# Editing a nanobody against an EfeO-type cupredoxin-like protein

The target is an EfeO-type cupredoxin-like domain-containing protein from Mycobacteriales.

Target sequence: MLAAAFLSGCGGDTQSSSQSAAPLTPLPVVTSAAPASGGDIVISNMSYTVPPSVKPGQQLTIVNNDSENHTVTADANNEFDVRISGGGGRETLTAPTTPGTYPFHCKYHANMQGVLTVA

Starting nanobody, numbered sequentially along the chain: QVQLQESGGGLVQPGGSLRLSCAASGDTSGIIIVGWYRQAPGHQRELVAVKQTGYSPVYTESVKGRFTISRDNARKMVYLQMNSLKPEDTAVYYCNAIQAKIYSSGTKLYQYWGQGTQVTVSS

Structure prediction before any mutation:
Amino acid sequence: MLAAAFLSGCGGDTQSSSQSAAPLTPLPVVTSAAPASGGDIVISNMSYTVPPSVKPGQQLTIVNNDSENHTVTADANNEFDVRISGGGGRETLTAPTTPGTYPFHCKYHANMQGVLTVA
Amino acid sequence: QVQLQESGGGLVQPGGSLRLSCAASGDTSGIIIVGWYRQAPGHQRELVAVKQTGYSPVYTESVKGRFTISRDNARKMVYLQMNSLKPEDTAVYYCNAIQAKIYSSGTKLYQYWGQGTQVTVSS
């Protein structure tokens, strides 16, 4: 009967092949969001790491791991504007209460941008 | 520049289904987030669904389980499948996209909106 089985057959290839392997990493969450820093939004290397989404009105912690000062400033409507000192500064941002996507930037660094998704 | 055009709205009875389509044209490279919003008379525009490249879709609570956003990059289309429609879903539905452009000095984000398509669910 079934010899073949098995072999293990699959190891690694699941699908896709494609590009594969990575998909099987059990680290789901890579927490693309802010891992180790202990914050919900993490600033490092002149870039933001932002969770994929947050709830309306959620309190978020922002941690700035760069030596430079940065802000998390909404692109429109002044919906939030939080300054975070360099050197590990931490501040709180309350997410907007209306669900939506909210692009934001640093006021000191024009090409430092992110998006907060409230759902 | 990106242009977005919705279609597929219409009148439907409660419990019915519709599929909205959003065609993107122009320089569509770098679109990293697509979404659907809706606005009923007298209300603010609200998020319905959003899909960011590399992440599972996110939905507002009132539509979870009934609506599905999807994207076909080859055809430059974004869809919203709406099942089990209720009168409260009556609204103008808008397609939204956020495009990232990478420059030597950093990344800039640009946001685009369609003109909307009406969905009416009447009892």

All structures and binding outcomes here come from computation, and none has been measured.

## Step 1

Binder Val50 in CDR2 grazes target Thr101 and Thr117, while Thr107 in CDR3 shares a backbone hydrogen bond with target Asn111. Would Val50→Tyr with Thr107→His be a setback for this binder?

Yes, predicted binding worsens, so the starting design remains the reference, the best design so far. The variant has no reliable pose. Either larger ring might crowd the interface, but their effects cannot be separated.

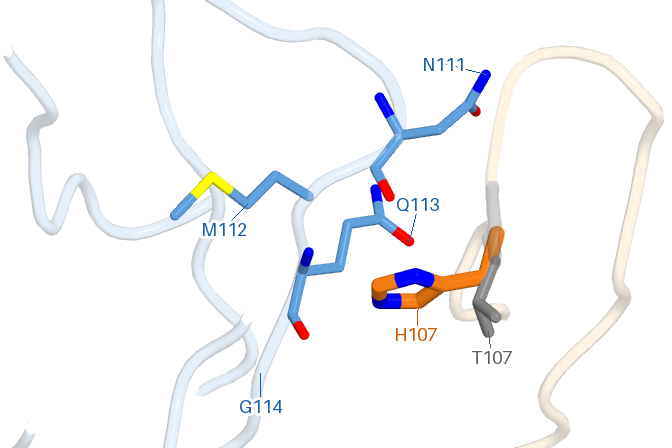
Thr107→His is shown with the old side chain in gray, the new one in orange, and target Asn111, Met112, Gln113 and Gly114 in blue. Here and below, any dashes link polar atoms that lie close in one sampled model; the description keeps to bonds found in a majority of the models.

## Step 2

Binder Leu109 in CDR3 rests against target Gln113 and Gly114, and its backbone hydrogen-bonds to Gln113. Does Leu109→Gly strengthen or weaken the complex?

It weakens the modelled complex and is dropped. The binder's placement becomes uncertain, plausibly because glycine removes the packing side chain and loosens the loop.

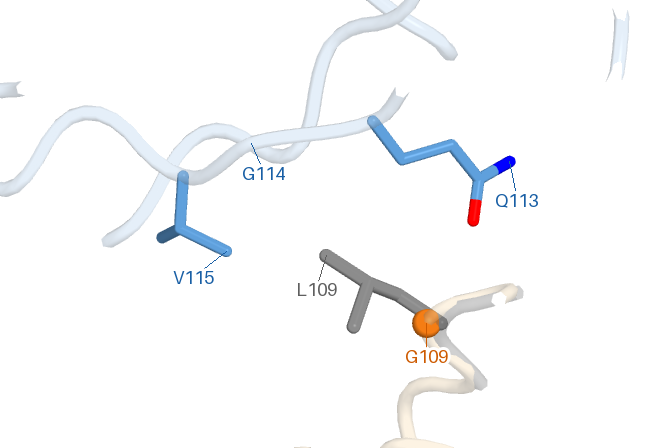
Leu109→Gly is overlaid on the earlier pose beside target Gln113, Gly114 and Val115.

## Step 3

Binder Ile33 in CDR1 lies against target Val115, while Ser56 in CDR2 has no lasting contact. Would a variant with Ile33→Val and Ser56→Glu bind better or worse than the reference?

Far better, by prediction, and both edits are carried forward. Val33 still meets Val115, and Glu56 finds no steady partner, but the pose shifts. Binder Tyr55 gains a hydrogen bond to the backbone of target Val50, and binder Val58 reaches target Thr117. Binder Ile98 leaves Val115, Ser105 loses its bond to target Asn111, and Thr107 bonds to Asn111 differently. The smaller valine may let the surfaces settle together, though neither edit can be credited alone.

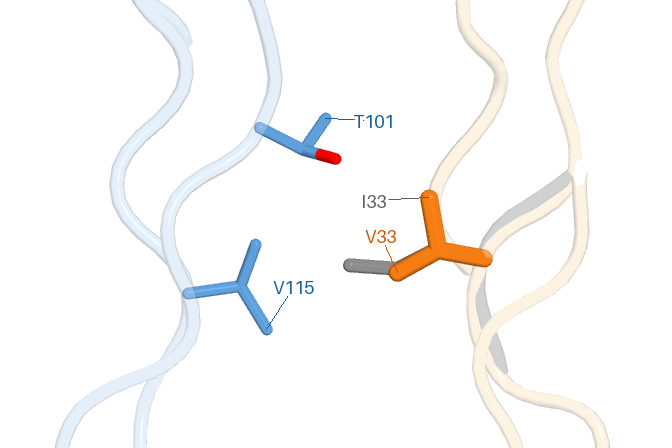
Ile33→Val appears in the new pose with target Thr101 and Val115.

## Step 4

Binder Gln111 in CDR3 only brushes target Thr101. Is binding increased, decreased or unchanged by Gln111→Ser?

Predicted binding is increased, and this variant becomes the reference. The pose moves again, and Ser111 makes no persistent contact, so the contacts do not explain the gain.

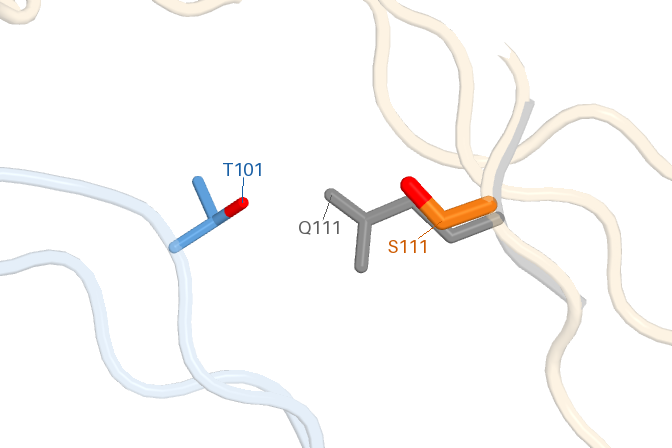
Gln111→Ser is shown with target Thr101.

## Step 5

Binder Tyr55 in CDR2 hydrogen-bonds to the backbone of target Val50 and leans on target Pro52. Can Tyr55→Arg be regarded as beneficial for engaging the target?

No, it is predicted to be detrimental, and tyrosine stays. Arg55 keeps the hydrogen bond but loses the proline contact, which suggests that nonpolar packing matters on this target loop.

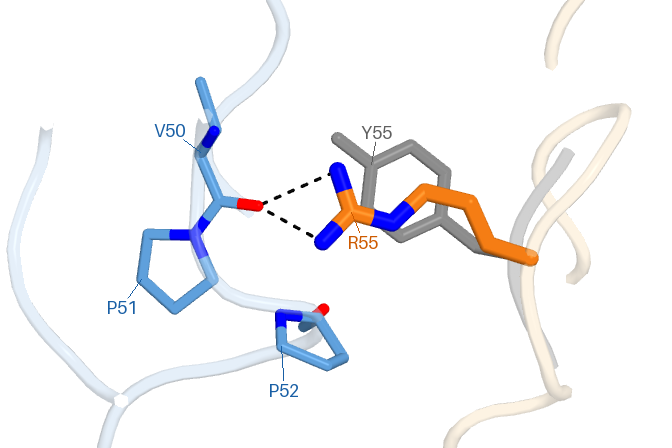
Tyr55→Arg is shown beside target Val50, Pro51 and Pro52.

## Step 6

Binder Thr107 now pairs backbone to backbone with target Ala110, hydrogen-bonds to Asn111 and touches Gln113. Does Thr107→Trp favour binding or disfavour it?

It strongly disfavours computed binding and is not kept. In a shifted pose, Trp107 contacts target Thr25, Pro26, Leu27, Pro28, Asn111 and Gln113, and its backbone bonds to Gln113. The bonds to Ala110 and Asn111 are gone. The bulky ring probably displaces CDR3, at a cost the wider contact does not repay.

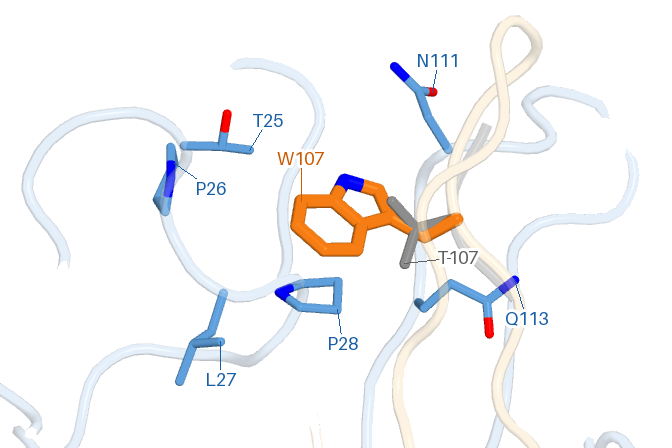
Thr107→Trp appears in the new pose with target Thr25 through Pro28, Asn111 and Gln113.

## Step 7

Binder Tyr55 engages the target's Val50 backbone and Pro52, while binder Leu109 now sits against target Pro103 and Gln113. Would Tyr55→Trp with Leu109→Ile be a step backward?

Yes, expected binding worsens sharply, and neither edit is retained. No dependable pose emerges. Tryptophan's bulk or isoleucine's branching next to the backbone could spoil the fit, but the pair does not reveal which.

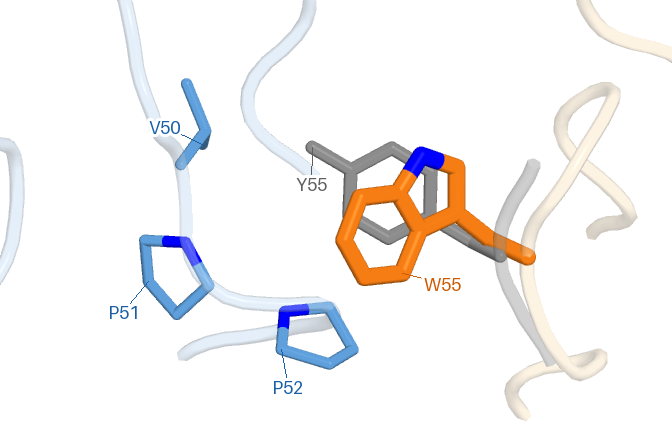
Tyr55→Trp is overlaid on the earlier pose near target Val50, Pro51 and Pro52.

## Step 8

Binder Gln52 in CDR2 lightly touches target Val115 and Thr117, while Tyr55 holds its contacts with target Val50 and Pro52. Do Gln52→Met and Tyr55→Leu together strengthen or weaken the complex?

They greatly weaken it in the prediction, and the reference stands. The variant cannot be placed with confidence. Both edits remove polar groups able to form hydrogen bonds, and this result alone cannot assign the loss to either.

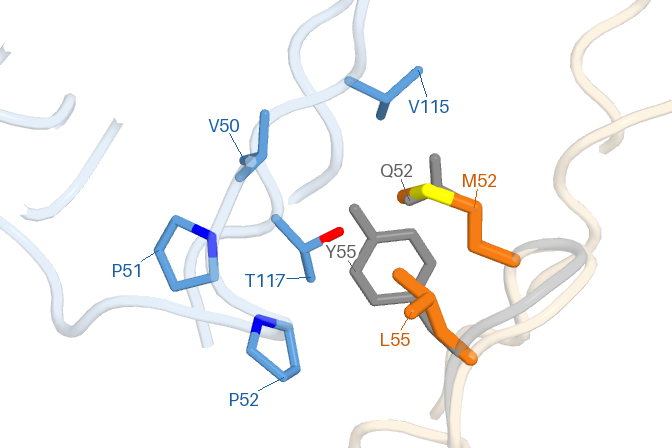
Gln52→Met and Tyr55→Leu are overlaid on the earlier pose with target Val50, Pro52, Val115 and Thr117.

## Step 9

Binder Tyr55 still bonds to the target's Val50 backbone and rests on Pro52. Would a variant with only Tyr55→Leu bind better or worse than the reference?

Better, as modelled, and it becomes the new reference. Leu55 gives up the hydrogen bond and nestles against target Val30 and Pro52, a nonpolar patch that seems to suit it. Binder Gln52 gains a hydrogen bond to the backbone of target Val115, and binder Val50 meets target Thr117. Binder Val58 moves from Thr117 to target Pro52, while Leu47 leaves target Ala119.

This variant differs from the previous one only at position 52, so methionine accounts for that predicted loss.

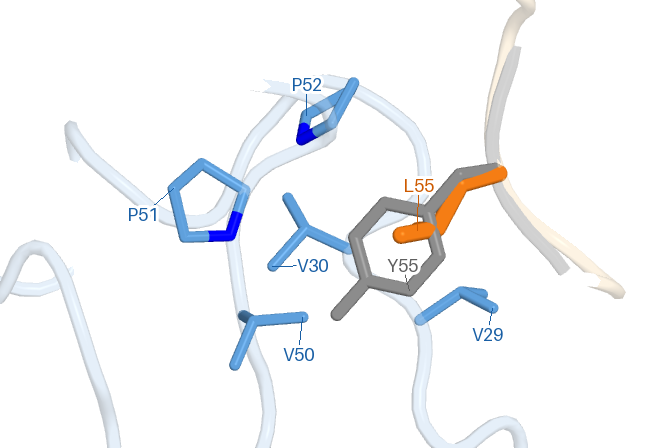
Tyr55→Leu appears in the new pose among target Val29, Val30, Val50, Pro51 and Pro52.

## Step 10

Binder Gln52 now hydrogen-bonds to the backbone of target Val115, in a strand. Does Gln52→Arg leave binding increased, decreased or unchanged?

Computed binding is greatly decreased, so glutamine stays. There is no trustworthy pose to inspect. Arginine can donate hydrogen bonds, but its length and charge probably fit poorly where the neutral amide sits.

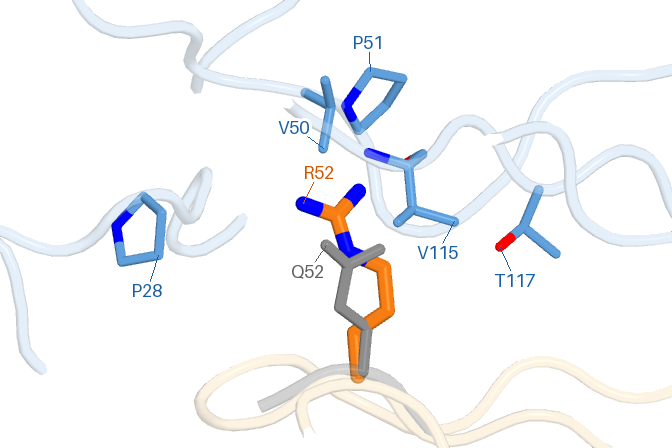
Gln52→Arg is overlaid on the earlier pose near target Pro28, Val50, Val115 and Thr117.

## Step 11

Binder Leu55 lies against target Val30 and Pro52. Can Leu55→Lys be considered beneficial for binding?

No, it is predicted to be highly detrimental and is discarded. The pose is unresolved, but the result echoes arginine at this position: a positive charge seems unwelcome on this nonpolar patch.

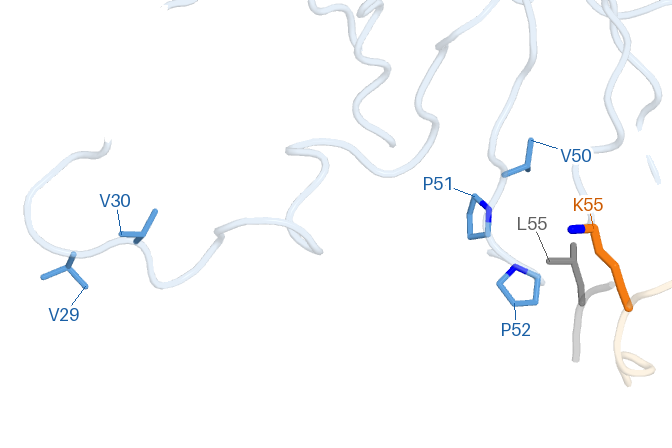
Leu55→Lys is shown with target Val29, Val30, Val50, Pro51 and Pro52.

## Step 12

Binder Gln52 offers its amide to the backbone of target Val115. Does Gln52→Phe favour binding or disfavour it?

It heavily disfavours modelled binding, leaving the reference unchanged. No convincing pose is found. The rigid phenyl ring cannot replace the amide's hydrogen bond and may also be too wide for the site.

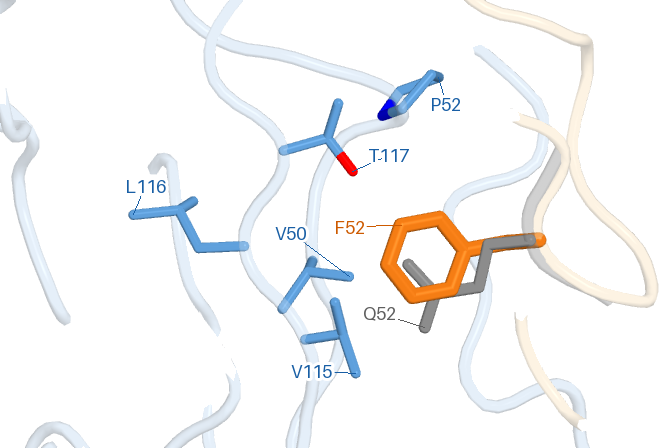
Gln52→Phe is overlaid on the earlier pose beside target Val50, Pro52 and Val115 through Thr117.

## Step 13

Binder Thr107 bonds to the backbone of target Ala110, bonds to Asn111 through both its backbone and its side chain, and touches Gln113. Would Thr107→Val be a step backward?

No, the prediction is more like standing still, and threonine is retained. Val107 keeps the Ala110 bond, lies against Asn111 and Gln113, and bonds to Gln113 through its backbone. Since valine has nearly threonine's shape, compact size and backbone pairing appear to matter more than the hydroxyl.

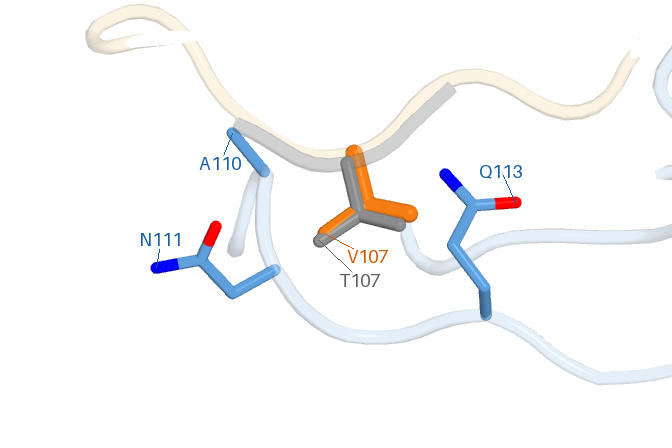
Thr107→Val is shown beside target Ala110, Asn111 and Gln113.

## Step 14

Binder Val33 makes a nonpolar contact with target Val115. Does Val33→Trp strengthen or weaken the complex?

It severely weakens the predicted complex, so valine stays. The binder has no well-defined placement, probably because the large indole ring cannot fit against the target's strands.

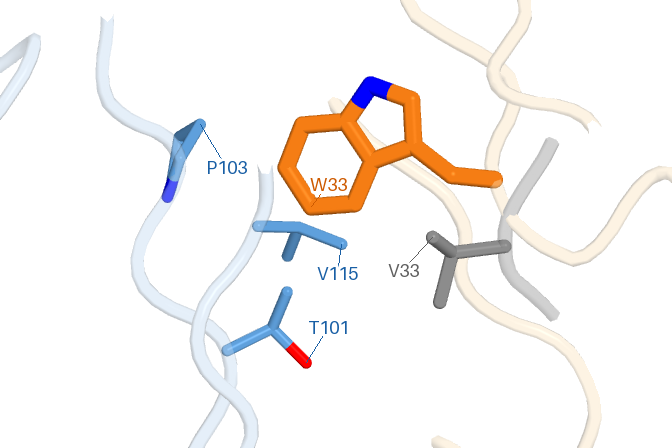
Val33→Trp is shown with target Thr101, Pro103 and Val115.

## Step 15

Binder Ser105 in CDR3 just skims target Ala110. Would the Ser105→Phe variant bind better or worse than the reference?

Neither: it is expected to bind about the same, and the edit is not adopted. The pose shifts, yet Phe105 only grazes target Met1 and Ala110. This position seems too peripheral for a ring to add useful packing.

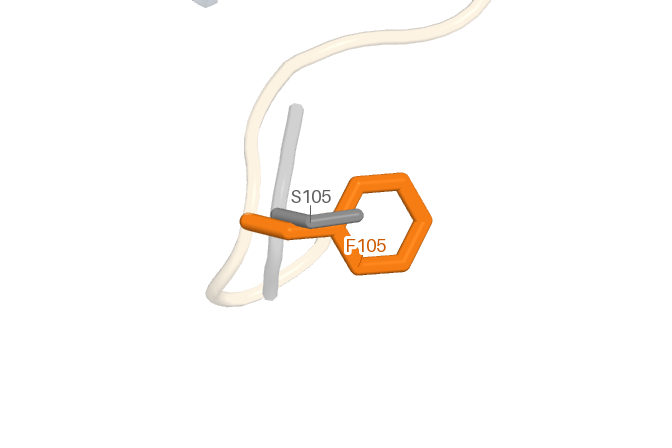
Ser105→Phe is shown with no target residue close enough to draw.

## Step 16

Binder Gln52 bonds to the target's Val115 backbone, while Ile102 in CDR3 has no stable contact. Is binding increased, decreased or unchanged by Gln52→Leu with Ile102→Thr?

It is steeply decreased in the prediction, and both edits are dropped. Leu52 touches target Val30 and Val115 but makes no hydrogen bond. The pose shifts, and binder Val33, Val50 and Leu55 lose target Val115, Thr117 and Pro52, respectively. Binder Leu47 and Val58 regain target Ala119 and Thr117. Losing the amide is a likely cause, given the other edits at position 52, although Ile102→Thr may contribute.

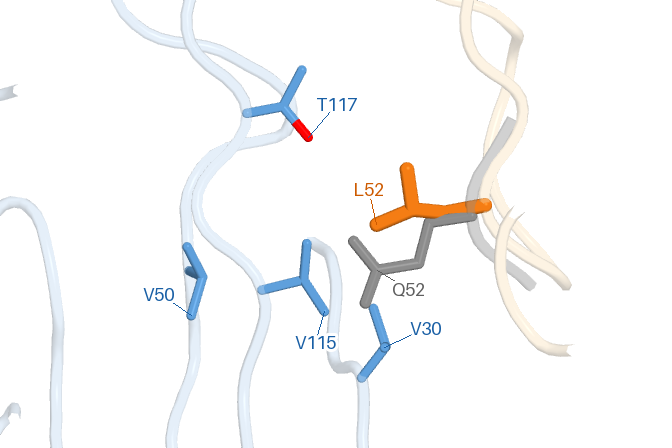
Gln52→Leu is shown among target Val30, Val50, Val115 and Thr117.

## Step 17

Binder Val33 still sits against target Val115. Can Val33→Ser be regarded as beneficial for engaging the target?

No, it is very detrimental to predicted binding, and the reference holds. Ser33 has no steady contact, and the pose changes. Binder Tyr37, Gln44 and Leu47 gain hydrogen bonds to target Thr101, Thr98 and Pro99, respectively. However, binder Gln52 loses its bond to Val115, and binder Val50 and Leu55 part from target Thr117 and Pro52. Serine is probably too small and polar to preserve the contact that helps seat CDR2.

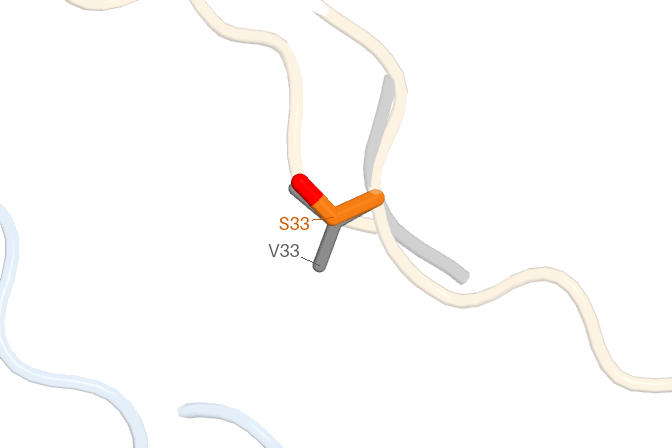
Val33→Ser appears in the new pose, with no target residue near enough to draw.

## What does this target want from a binder?

The best design is the reference from step 9, carrying Ile33→Val, Tyr55→Leu, Ser56→Glu and Gln111→Ser. It is predicted to bind far better than the starting nanobody, with a confidently modelled interface.

Final sequence: QVQLQESGGGLVQPGGSLRLSCAASGDTSGIIVVGWYRQAPGHQRELVAVKQTGLEPVYTESVKGRFTISRDNARKMVYLQMNSLKPEDTAVYYCNAIQAKIYSSGTKLYSYWGQGTQVTVSS

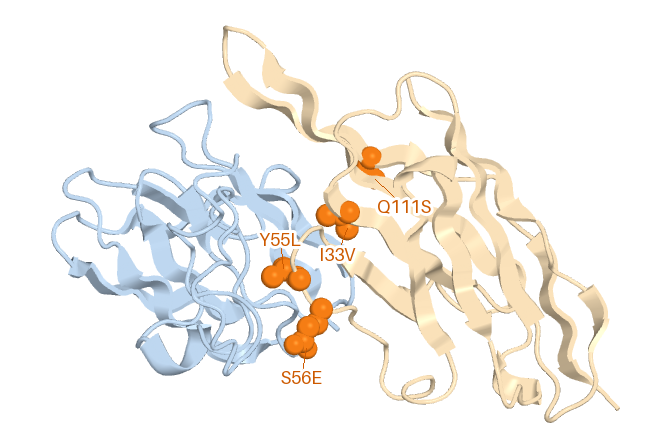
The final complex shows the target in pale blue and the binder in pale orange, with side chains that differ from the start as orange spheres.

The predictions favour a close fit around the target strand bearing Val115 and Thr117. Binder position 33 does best with a small nonpolar side chain, which joins Ile98 against Val115. Position 52 favours glutamine, whose neutral amide reaches the Val115 backbone. Position 55 favours leucine against target Val30 and Pro52.

In CDR3, they favour a compact threonine or valine at 107, with its backbone paired to target Ala110, and leucine at 109 against target Pro103 and Gln113. Elsewhere, binder Tyr37 and Leu47 cover target Gly100, binder Val50 meets target Thr101 and Thr117, and binder Val58 meets target Pro52 and Ser53, though none of these four is edited alone. Binder Lys64 lies near target Lys55, a possible repulsion that remains untested.

The predictions argue against a large ring at 33 or 107, serine at 33, a positive charge at 55, glycine at 109, and every tested replacement for Gln52. They favour preserving the central packing and hydrogen bonds over gaining new contacts at their expense.